# Fitting an antibody Fv to ribosomal protein uL23

The target, the bacterial large ribosomal subunit protein uL23, poses a problem of mixed chemistry. Acidic, basic and nonpolar side chains lie close together across helices, strands and loops. A binder has to cover nonpolar surface while finding partners for the charges and backbone groups it buries.

Target: MAAFHYADVLIQPHLSEKSNDLMLNEGKYVFQVSVNATKLDVARAIKERFNVDVVEVNIINLPRKKKRVGRHEYMKNKRRKAIIALAEGQRIAELTEAV

Starting design: VH: QVQLQESGAELVRPGASVKLSCKASGYTFTRSYMNWVKQRPGQGLEWIGNIYTRSGYTNYNQKFKDKATLTVDKSSNTAYIQLSSPTSEDSAVYYCTRRDNSDAYWGQGTTLTVSA VL: DIQLTQSPALMSASPGEKVTMTCSASSSVLYIYWYQQKPRSSPKPWIYLTSKLASGVPARFSGSGSGTSYSLTISSMEAEDAATYYCQQQKVSGKTFGGGTKLELK

Predicted starting complex, target first:
């Protein structure tokens, strides 16, 4: 197995009013992730980046956006989000303190 | 230290709603889930559900969805489980429990007896 | 919901014997937690995150597994290890327990 690097999986935290509600009300976190990332890839990446343990990952594949250049329509790259549930008692302080 | 103090033993008639309590101390109550677990005499553990104490958001085991209602009172750091229409099947020990990373803290258990 | 099946339901072991009990999940989980319970007592955390020992748990205990198959092992049985052991999975929608393995001293 080649070296694993979390930056190949985790693109960025997804910060919106909806995701903040998940964090505050349910203790769940949302990340934009690589379109090829599996649930196991995401769990490993979160562990490596934040040193917390993931017990459940839910993947959301976002609708592709259309792009028009002249008379041609193209489909932008897929986007993927992951909703992360941590082992009870764990939190990602970097994200909770920003709110 | 972290303590979960549960209410005392209850004896109730069938159908008389009952509410059990779990008072927490020694940690920040509003940043965790509180879980409730049922254990009938000589039987195994059954997870009833949990409640996120900050928001009151609940998750229930489907088996208990119409039986149990979980609530919290943040001002008193107390979690509650209310059992509707108790029957003899509800006679059990009820635990509150909270996990903090590597540790799990359990209340002493509340024995509920539903008289025949 | 994920069902956990523990095997065996009942077992006995003499002092010094190696003990292995299993916990099988109906579908894949990321971690299994183990609890020890003695009569008239609340369950105690024993193993968390599949393989990590809770505070105060003797080093003779170990946990292993992945996916749908997990186990708890005692390298050398001691009298104080007689108890019932429960496994639990921690998915948000249901944090189900196994039915338990009762371990008796032979």
């Amino acid at each position: 197995m080649a070296a694993f690097h979390y930056a190949d999986v985790l693109i960025q935290p997804h910060l919106s009013e909806k995701s903040n509600d998940l964090m505050l009300n349910e203790g769940k976190y949302v990340f934009q992730v690589s379109v090829n990332a599996t649930k196991l890839d995401v769990a490993r990446a979160i562990k490596e980046r934040f040193n917390v343990d993931v017990v459940e990952v839910n993947i959301i594949n976002l609708p592709r956006k259309k792009k028009r250049v002249g008379r041609h329509e193209y489909m932008k790259n897929k986007r993927r989000k992951a909703i992360i549930a941590l082992a009870e008692g764990q939190r990602i302080a970097e994200l909770t303190e920003a709110v | 230290q972290v303590q979960l103090q549960e209410s005392g033993a209850e004896l109730v008639r069938p159908g008389a709603s009952v509410k059990l309590s779990c008072k927490a101390s020694g940690y920040t109550f509003t940043r965790s889930y509180m879980n409730w677990v049922k254990q009938r005499p000589g039987q195994g553990l059954e997870w009833i559900g949990n409640i996120y104490t900050r928001s009151g958001y609940t998750n229930y085991n489907q088996k208990f969805k119409d039986k149990a209602t979980l609530t919290v009172d943040k001002s008193s750091n107390t979690a509650y489980i209310q059992l509707s229409s108790p029957t003899s099947e509800d006679s059990a020990v009820y635990y509150c429990t909270r996990r903090d990373n590597s540790d799990a803290y359990w209340g002493q258990g509340t024995t509920l007896t539903v008289s025949a | 919901d994920i069902q956990l099946t523990q095997s065996p339901a009942l077992m006995s072991a003499s002092p010094g014997e190696k003990v292995t009990m299993t916990c099988s999940a109906s579908s894949s989980v990321l971690y299994i937690y183990w609890y020890q319970q003695k009569p008239r007592s609340s369950p105690k955390p024993w193993i968390y995150l599949t393989s990590k020992l809770a505070s105060g748990v003797p080093a003779r205990f170990s946990g292993s597994g992945s996916g749908t198959s997990y186990s708890l092992t005692i390298s050398s049985m001691e009298a104080e290890d007689a108890a019932t052991y429960y496994c639990q999975q921690q998915k948000v929608s249901g944090k189900t327990f196994g039915g338990g393995t009762k371990l008796e001293l032979k």

All structures are models, and every verdict on whether a mutation strengthens, weakens or maintains binding comes from computation rather than experiment. Numbering is sequential along each chain. Binder residues are labelled VH or VL, and unlabelled ones belong to the target. Each mutant is built on and compared with the working design, the best so far.

## VH Arg31Tyr and VH Arg99His

These mutations replace arginines in CDR-H1 and CDR-H3. Their original contacts are unknown, because the starting design has no reliable binding pose.

Predicted affinity rises sharply, and the mutant becomes the working design. A pose emerges in which VH Tyr31 grazes Arg91 and VH His99 brushes Glu88 and Gly89. Such light contacts hardly explain the gain. Removing a positive charge near Arg91 may help, but neither mutation can be credited separately.

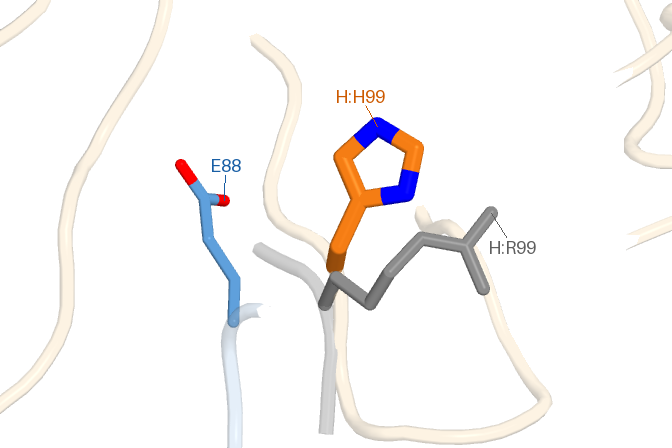
VH Arg99His is shown near Glu88, with the old side chain gray, the new one orange and the target blue. Here and below, any dashes link polar atoms that lie close in one sampled model; the text goes by what most predictions agree on, which may be fewer bonds.

## VH Tyr33Ile

In CDR-H1, VH Tyr33 packs against Glu26 and hydrogen-bonds to its backbone. Isoleucine is shorter, branched and entirely nonpolar.

The mutant scores far below the working design and has no dependable pose. Isoleucine probably cannot supply the broad face that an aromatic ring lays against Glu26.

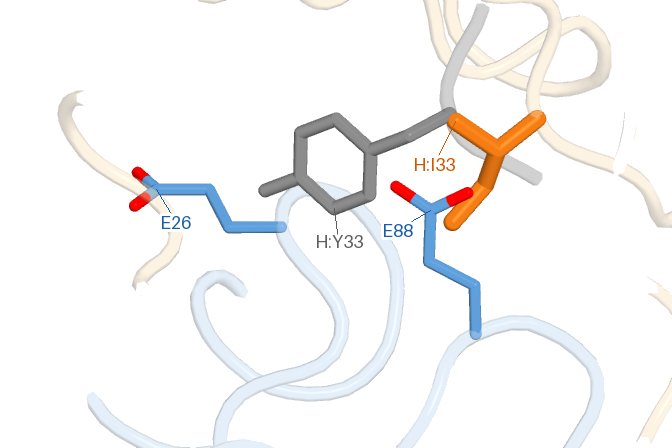
VH Tyr33Ile is shown with Glu26 and Glu88.

## VH Tyr31Arg, VL Leu30Asn and VL Ile32Met

The first mutation restores arginine where VH Tyr31 grazes Arg91. In CDR-L1, VL Leu30 rests on Ala43, Val54 and Val55, while VL Ile32 makes no consistent target contact.

This is a much poorer predicted binder, and its placement is uncertain. A polar amide on a nonpolar patch and renewed repulsion from Arg91 are both plausible causes.

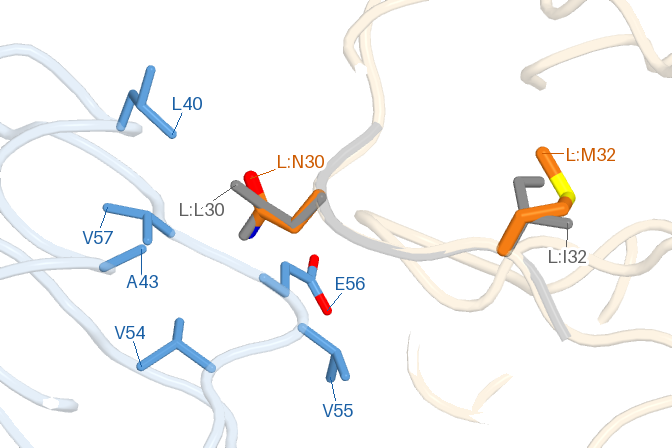
VL Leu30Asn and VL Ile32Met are overlaid on the earlier design's pose, near Leu40, Ala43 and Val54 to Val57.

## VH Tyr31Phe, VH Asp100Gly and VL Leu49Val

VH Tyr31 lies at the edge of Arg91, and VH Asp100 in CDR-H3 lightly touches Glu88 and Gly89. VL Leu49 in CDR-L2 packs against Asp53.

The mutant ranks lower. VH Phe31 packs on Arg91 and VH Gly100 just reaches Glu88, but VL Val49 has no lasting contact, and VL Tyr31 also leaves Asp53. VH Ser32 and VH Arg98 now pack on Glu88, the arginine also bonding to its backbone, while VH Asn101 loses its hydrogen bonds to the Glu88 backbone and Gln90. The losses apparently outweigh the gains.

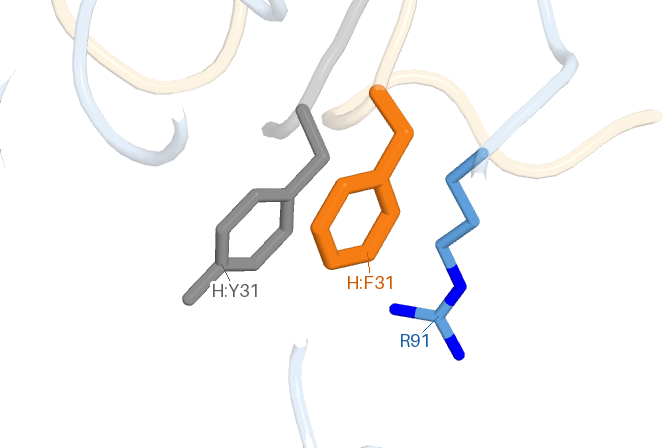
VH Tyr31Phe is shown beside Arg91.

## VL Leu30Asp

This mutation puts a carboxylate where VL Leu30 covers Ala43, Val54 and Val55, at the meeting of a helix and the start of a strand.

Predicted affinity falls steeply, and no convincing pose remains. The likely cost is stripping water from a charged group to set it against nonpolar surface, along with losing the leucine's packing.

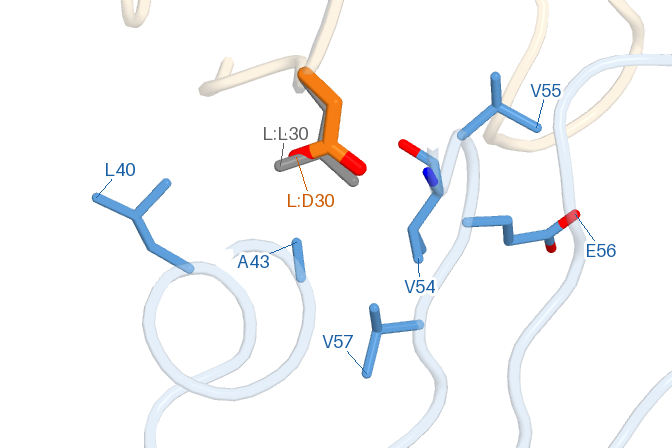
VL Leu30Asp is overlaid on the earlier design's pose, near Leu40, Ala43 and Val54 to Val57.

## VH Tyr57Asn and VL Lys95Gly

VH Tyr57 in CDR-H2 packs against Glu26, and VL Lys95 in CDR-L3 forms a salt bridge with Glu88. Both replacements are smaller.

By the score the mutant is greatly inferior, and the model cannot place it reliably. It gives up a ring at one glutamate and a countercharge at another, and either loss could be responsible.

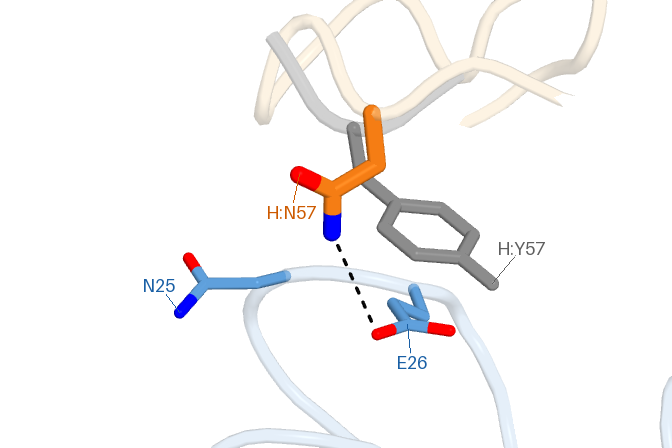
VH Tyr57Asn is shown with Asn25 and Glu26.

## VH Asn50Glu, VL Leu30Tyr and VL Lys95His

VH Asn50 in CDR-H2 skims Glu88, the salt-bridge partner of VL Lys95. VL Leu30 occupies the nonpolar patch around Ala43.

The combination ranks far lower, with no trustworthy pose. Adding an acid near Glu88 while exchanging lysine for a mostly neutral histidine probably turns attraction into repulsion. The tyrosine's own effect cannot be separated out.

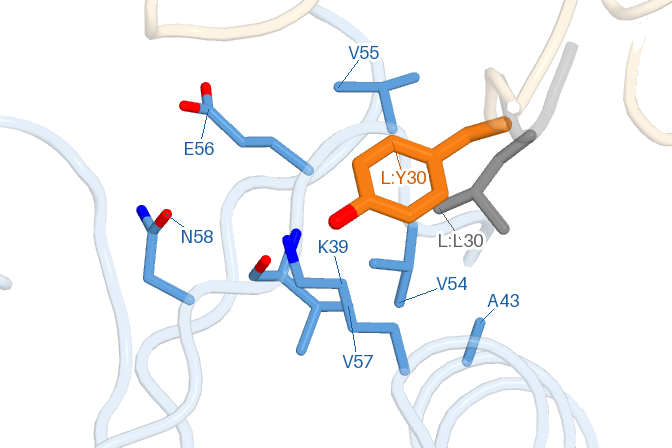
VL Leu30Tyr is overlaid on the earlier design's pose, near Lys39, Ala43 and Val54 to Asn58.

## VH Tyr33Trp, VH Arg54Gly and VH His99Gly

VH Tyr33 packs on Glu26 and bonds to its backbone, and VH Arg54 in CDR-H2 does the same with Leu24. VH His99 only brushes Glu88 and Gly89.

Predicted affinity falls a long way, and the pose becomes unreliable. The two glycines remove side-chain contacts and may loosen their loops, though this mutant cannot apportion the loss.

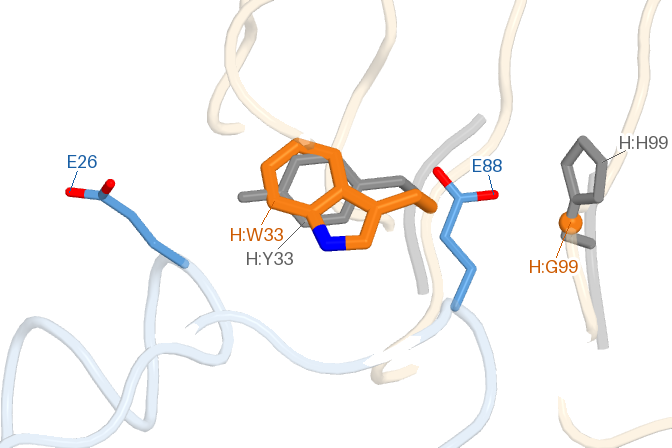
VH Tyr33Trp and VH His99Gly are shown with Glu26 and Glu88.

## VL Ser93Ala and VL Lys95Ile

In CDR-L3, VL Ser93 hydrogen-bonds to Glu56 through both backbone and side chain, and VL Lys95 pairs with Glu88. Both replacements are nonpolar.

The result is a far poorer predicted binder without a settled pose. Neither new side chain can donate a hydrogen bond, which probably leaves two carboxylates short of partners.

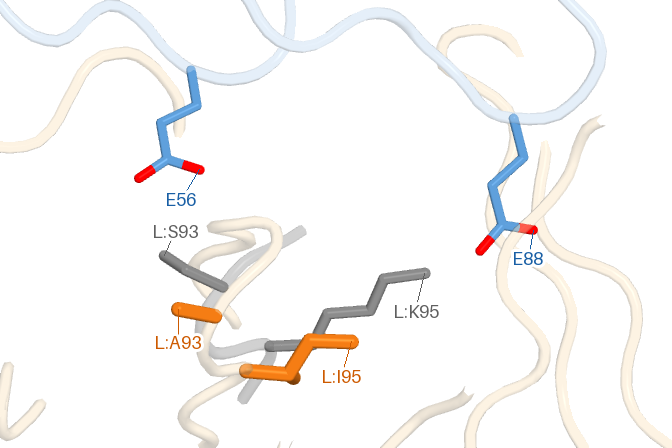
VL Ser93Ala and VL Lys95Ile are shown with Glu56 and Glu88.

## VH Ser55Thr

VH Ser55 in CDR-H2 sits against Asn25 and hydrogen-bonds to its backbone. Threonine keeps the hydroxyl and adds a methyl group.

The mutant scores far lower, and no clear pose is found. The added branch may crowd Asn25 or strain the loop, but without a pose the cause stays uncertain.

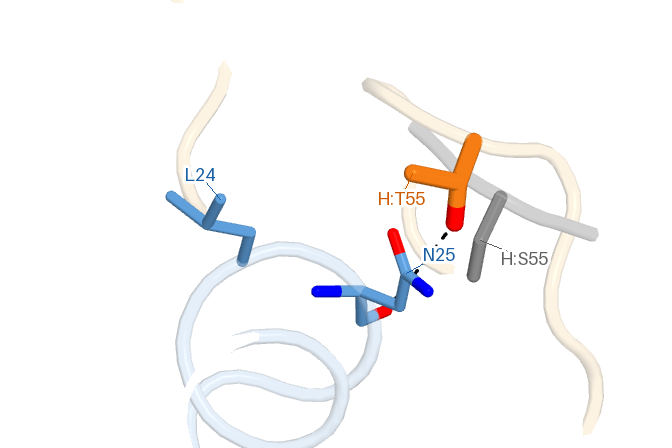
VH Ser55Thr is shown with Leu24 and Asn25.

## VL Leu30Phe

Here a larger, aromatic hydrocarbon replaces the leucine lying on Ala43, Val54 and Val55.

Predicted affinity rises, and this becomes the working design. VL Phe30 packs on Lys39, Leu40 and Ala43 in the helix and on Val55, Glu56 and Val57 in the strand. The ring seems to cover the patch more fully without burying a polar group, consistent with the loss seen for aspartate.

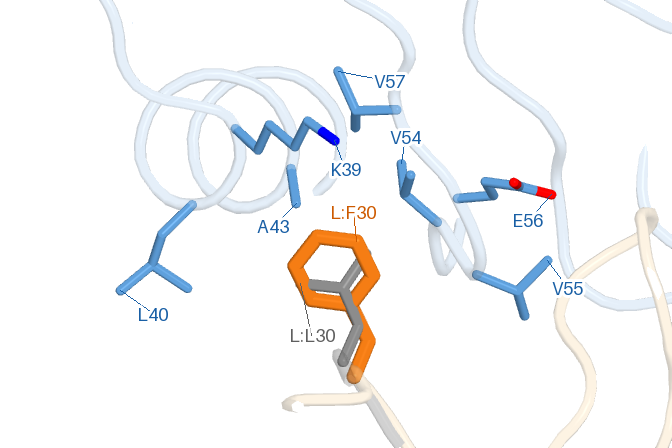
VL Leu30Phe is shown among Lys39, Leu40, Ala43 and Val54 to Val57.

## VL Lys91Leu

VL Lys91 in CDR-L3 packs against Glu56. Leucine retains a hydrocarbon surface but has no charge.

The mutant is inferior by the score. VL Leu91 still packs on Glu56, so the contacts do not explain the drop. The lysine may attract the carboxylate even without a salt bridge.

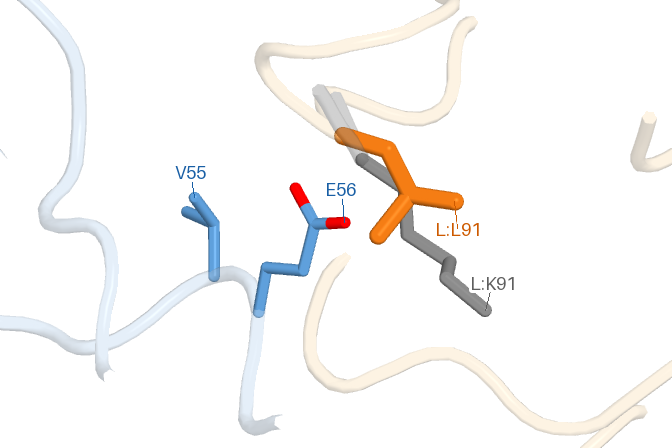
VL Lys91Leu is shown with Val55 and Glu56.

## VH Tyr33Trp

Tryptophan is now tested alone. In the current working design, VH Tyr33 packs on Glu26 and Glu88 and bonds to the Glu26 backbone.

Predicted affinity is essentially unchanged, and the tyrosine stays. VH Trp33 packs on both glutamates but lacks the hydrogen bond. Set beside the isoleucine result, this suggests that the aromatic face matters more than the hydroxyl. It also points to the glycines in the earlier triple mutant, although that had a different background.

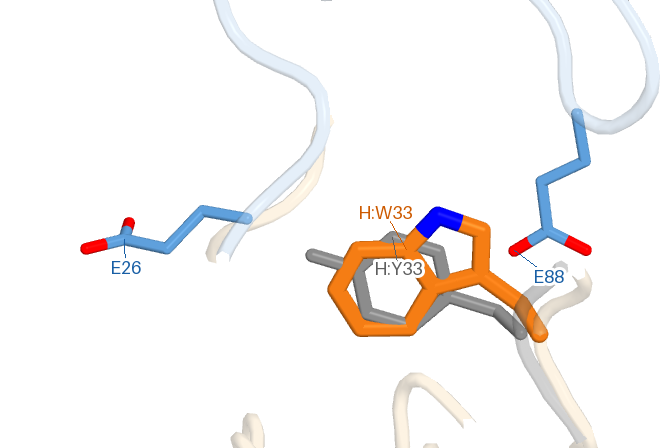
VH Tyr33Trp is shown with Glu26 and Glu88.

## VH Asn35Lys and VL Ser93His

VH Asn35 in CDR-H1 hydrogen-bonds to Glu88, while VL Ser93 now only grazes Glu56. Both replacements are larger.

The mutant ranks far below the working design and has no credible pose. Lysine complements Glu88 in charge, but may be too long for the space asparagine occupies. The histidine could equally crowd CDR-L3.

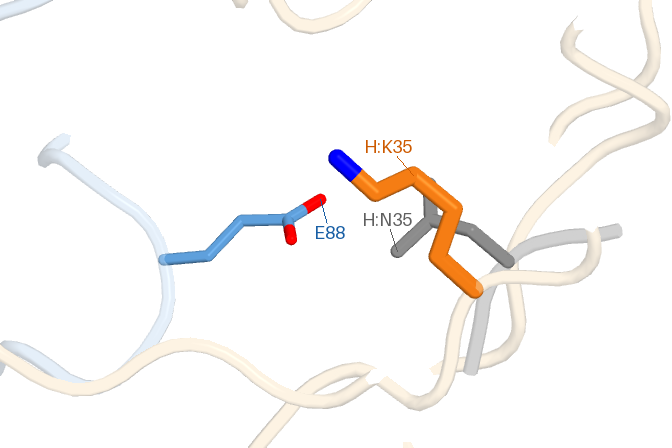
VH Asn35Lys is shown beside Glu88.

## VH Tyr52Phe, VH His99Thr and VL Val92Ile

VH Tyr52 in CDR-H2 packs on Asn25 and Glu26, and VH His99 now packs on Glu88. VL Val92 in CDR-L3 touches Lys28 and makes a backbone hydrogen bond to Glu56.

This is a better predicted binder, and all three mutations are kept. VH Phe52 extends its packing to Gly27, and VH Thr99 adds a backbone hydrogen bond to Glu88 while still packing there. VL Ile92 keeps the Glu56 bond and trades Lys28 for Ala85 and Glu88. Elsewhere, VH Tyr31 packs on Arg91 and VL Gln90 leaves Val55. A closer fit around Gly27 and Glu88 may explain the gain, but no mutation is isolated.

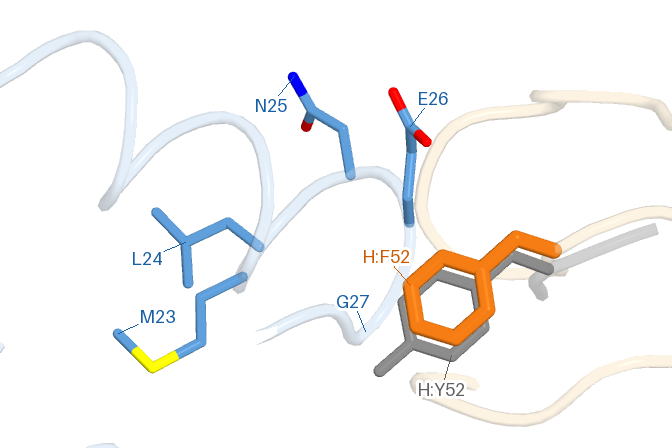
VH Tyr52Phe is shown with the stretch from Met23 to Gly27.

## What the predictions favor

That last mutant is the best overall, ranking far above the start with a confidently modelled interface. It carries VH Arg31Tyr, VH Tyr52Phe, VH Arg99Thr, VL Leu30Phe and VL Val92Ile.

Final design: VH: QVQLQESGAELVRPGASVKLSCKASGYTFTYSYMNWVKQRPGQGLEWIGNIFTRSGYTNYNQKFKDKATLTVDKSSNTAYIQLSSPTSEDSAVYYCTRTDNSDAYWGQGTTLTVSA VL: DIQLTQSPALMSASPGEKVTMTCSASSSVFYIYWYQQKPRSSPKPWIYLTSKLASGVPARFSGSGSGTSYSLTISSMEAEDAATYYCQQQKISGKTFGGGTKLELK

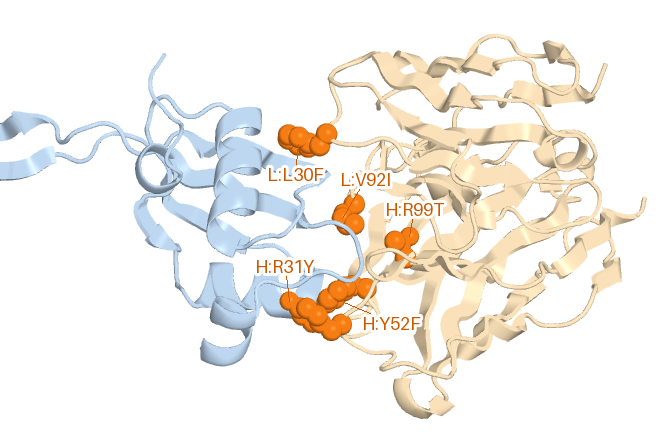
The final complex is shown with the target pale blue, the binder pale orange and side chains that differ from the start as orange spheres.

The predictions favor a large nonpolar side chain at VL 30, between the Lys39 to Ala43 helix segment and Val54 to Val57. Phenylalanine outranks leucine there and is the only mutation shown to improve the ranking alone.

Along Met23 to Gly27, the models favor aromatic packing and hydrogen bonds to the target backbone. VH Tyr33, VH Phe52 and VH Tyr57 surround Glu26, with tryptophan tolerated at VH 33. VH Tyr31, VH Arg54 and the small VH Ser55 bond to the backbones of Met23, Leu24 and Asn25, respectively.

The acidic residues appear to need well-placed donors and positive charge. Glu88 is met by VL Lys95, VH Asn35 and the backbones of VH Thr99 and VH Asn101. Glu56 is met by VL Lys91, VL Ser93 and the VL Ile92 backbone, while VL Tyr31 and VL Leu49 cover Asp53.

Single mutations argue against aspartate at VL 30, isoleucine at VH 33, threonine at VH 55 and leucine at VL 91. With less certainty, since the evidence comes from combined mutations, the predictions also disfavor removing VL Lys95, adding an acid near Glu88, or introducing glycine into the heavy-chain loops.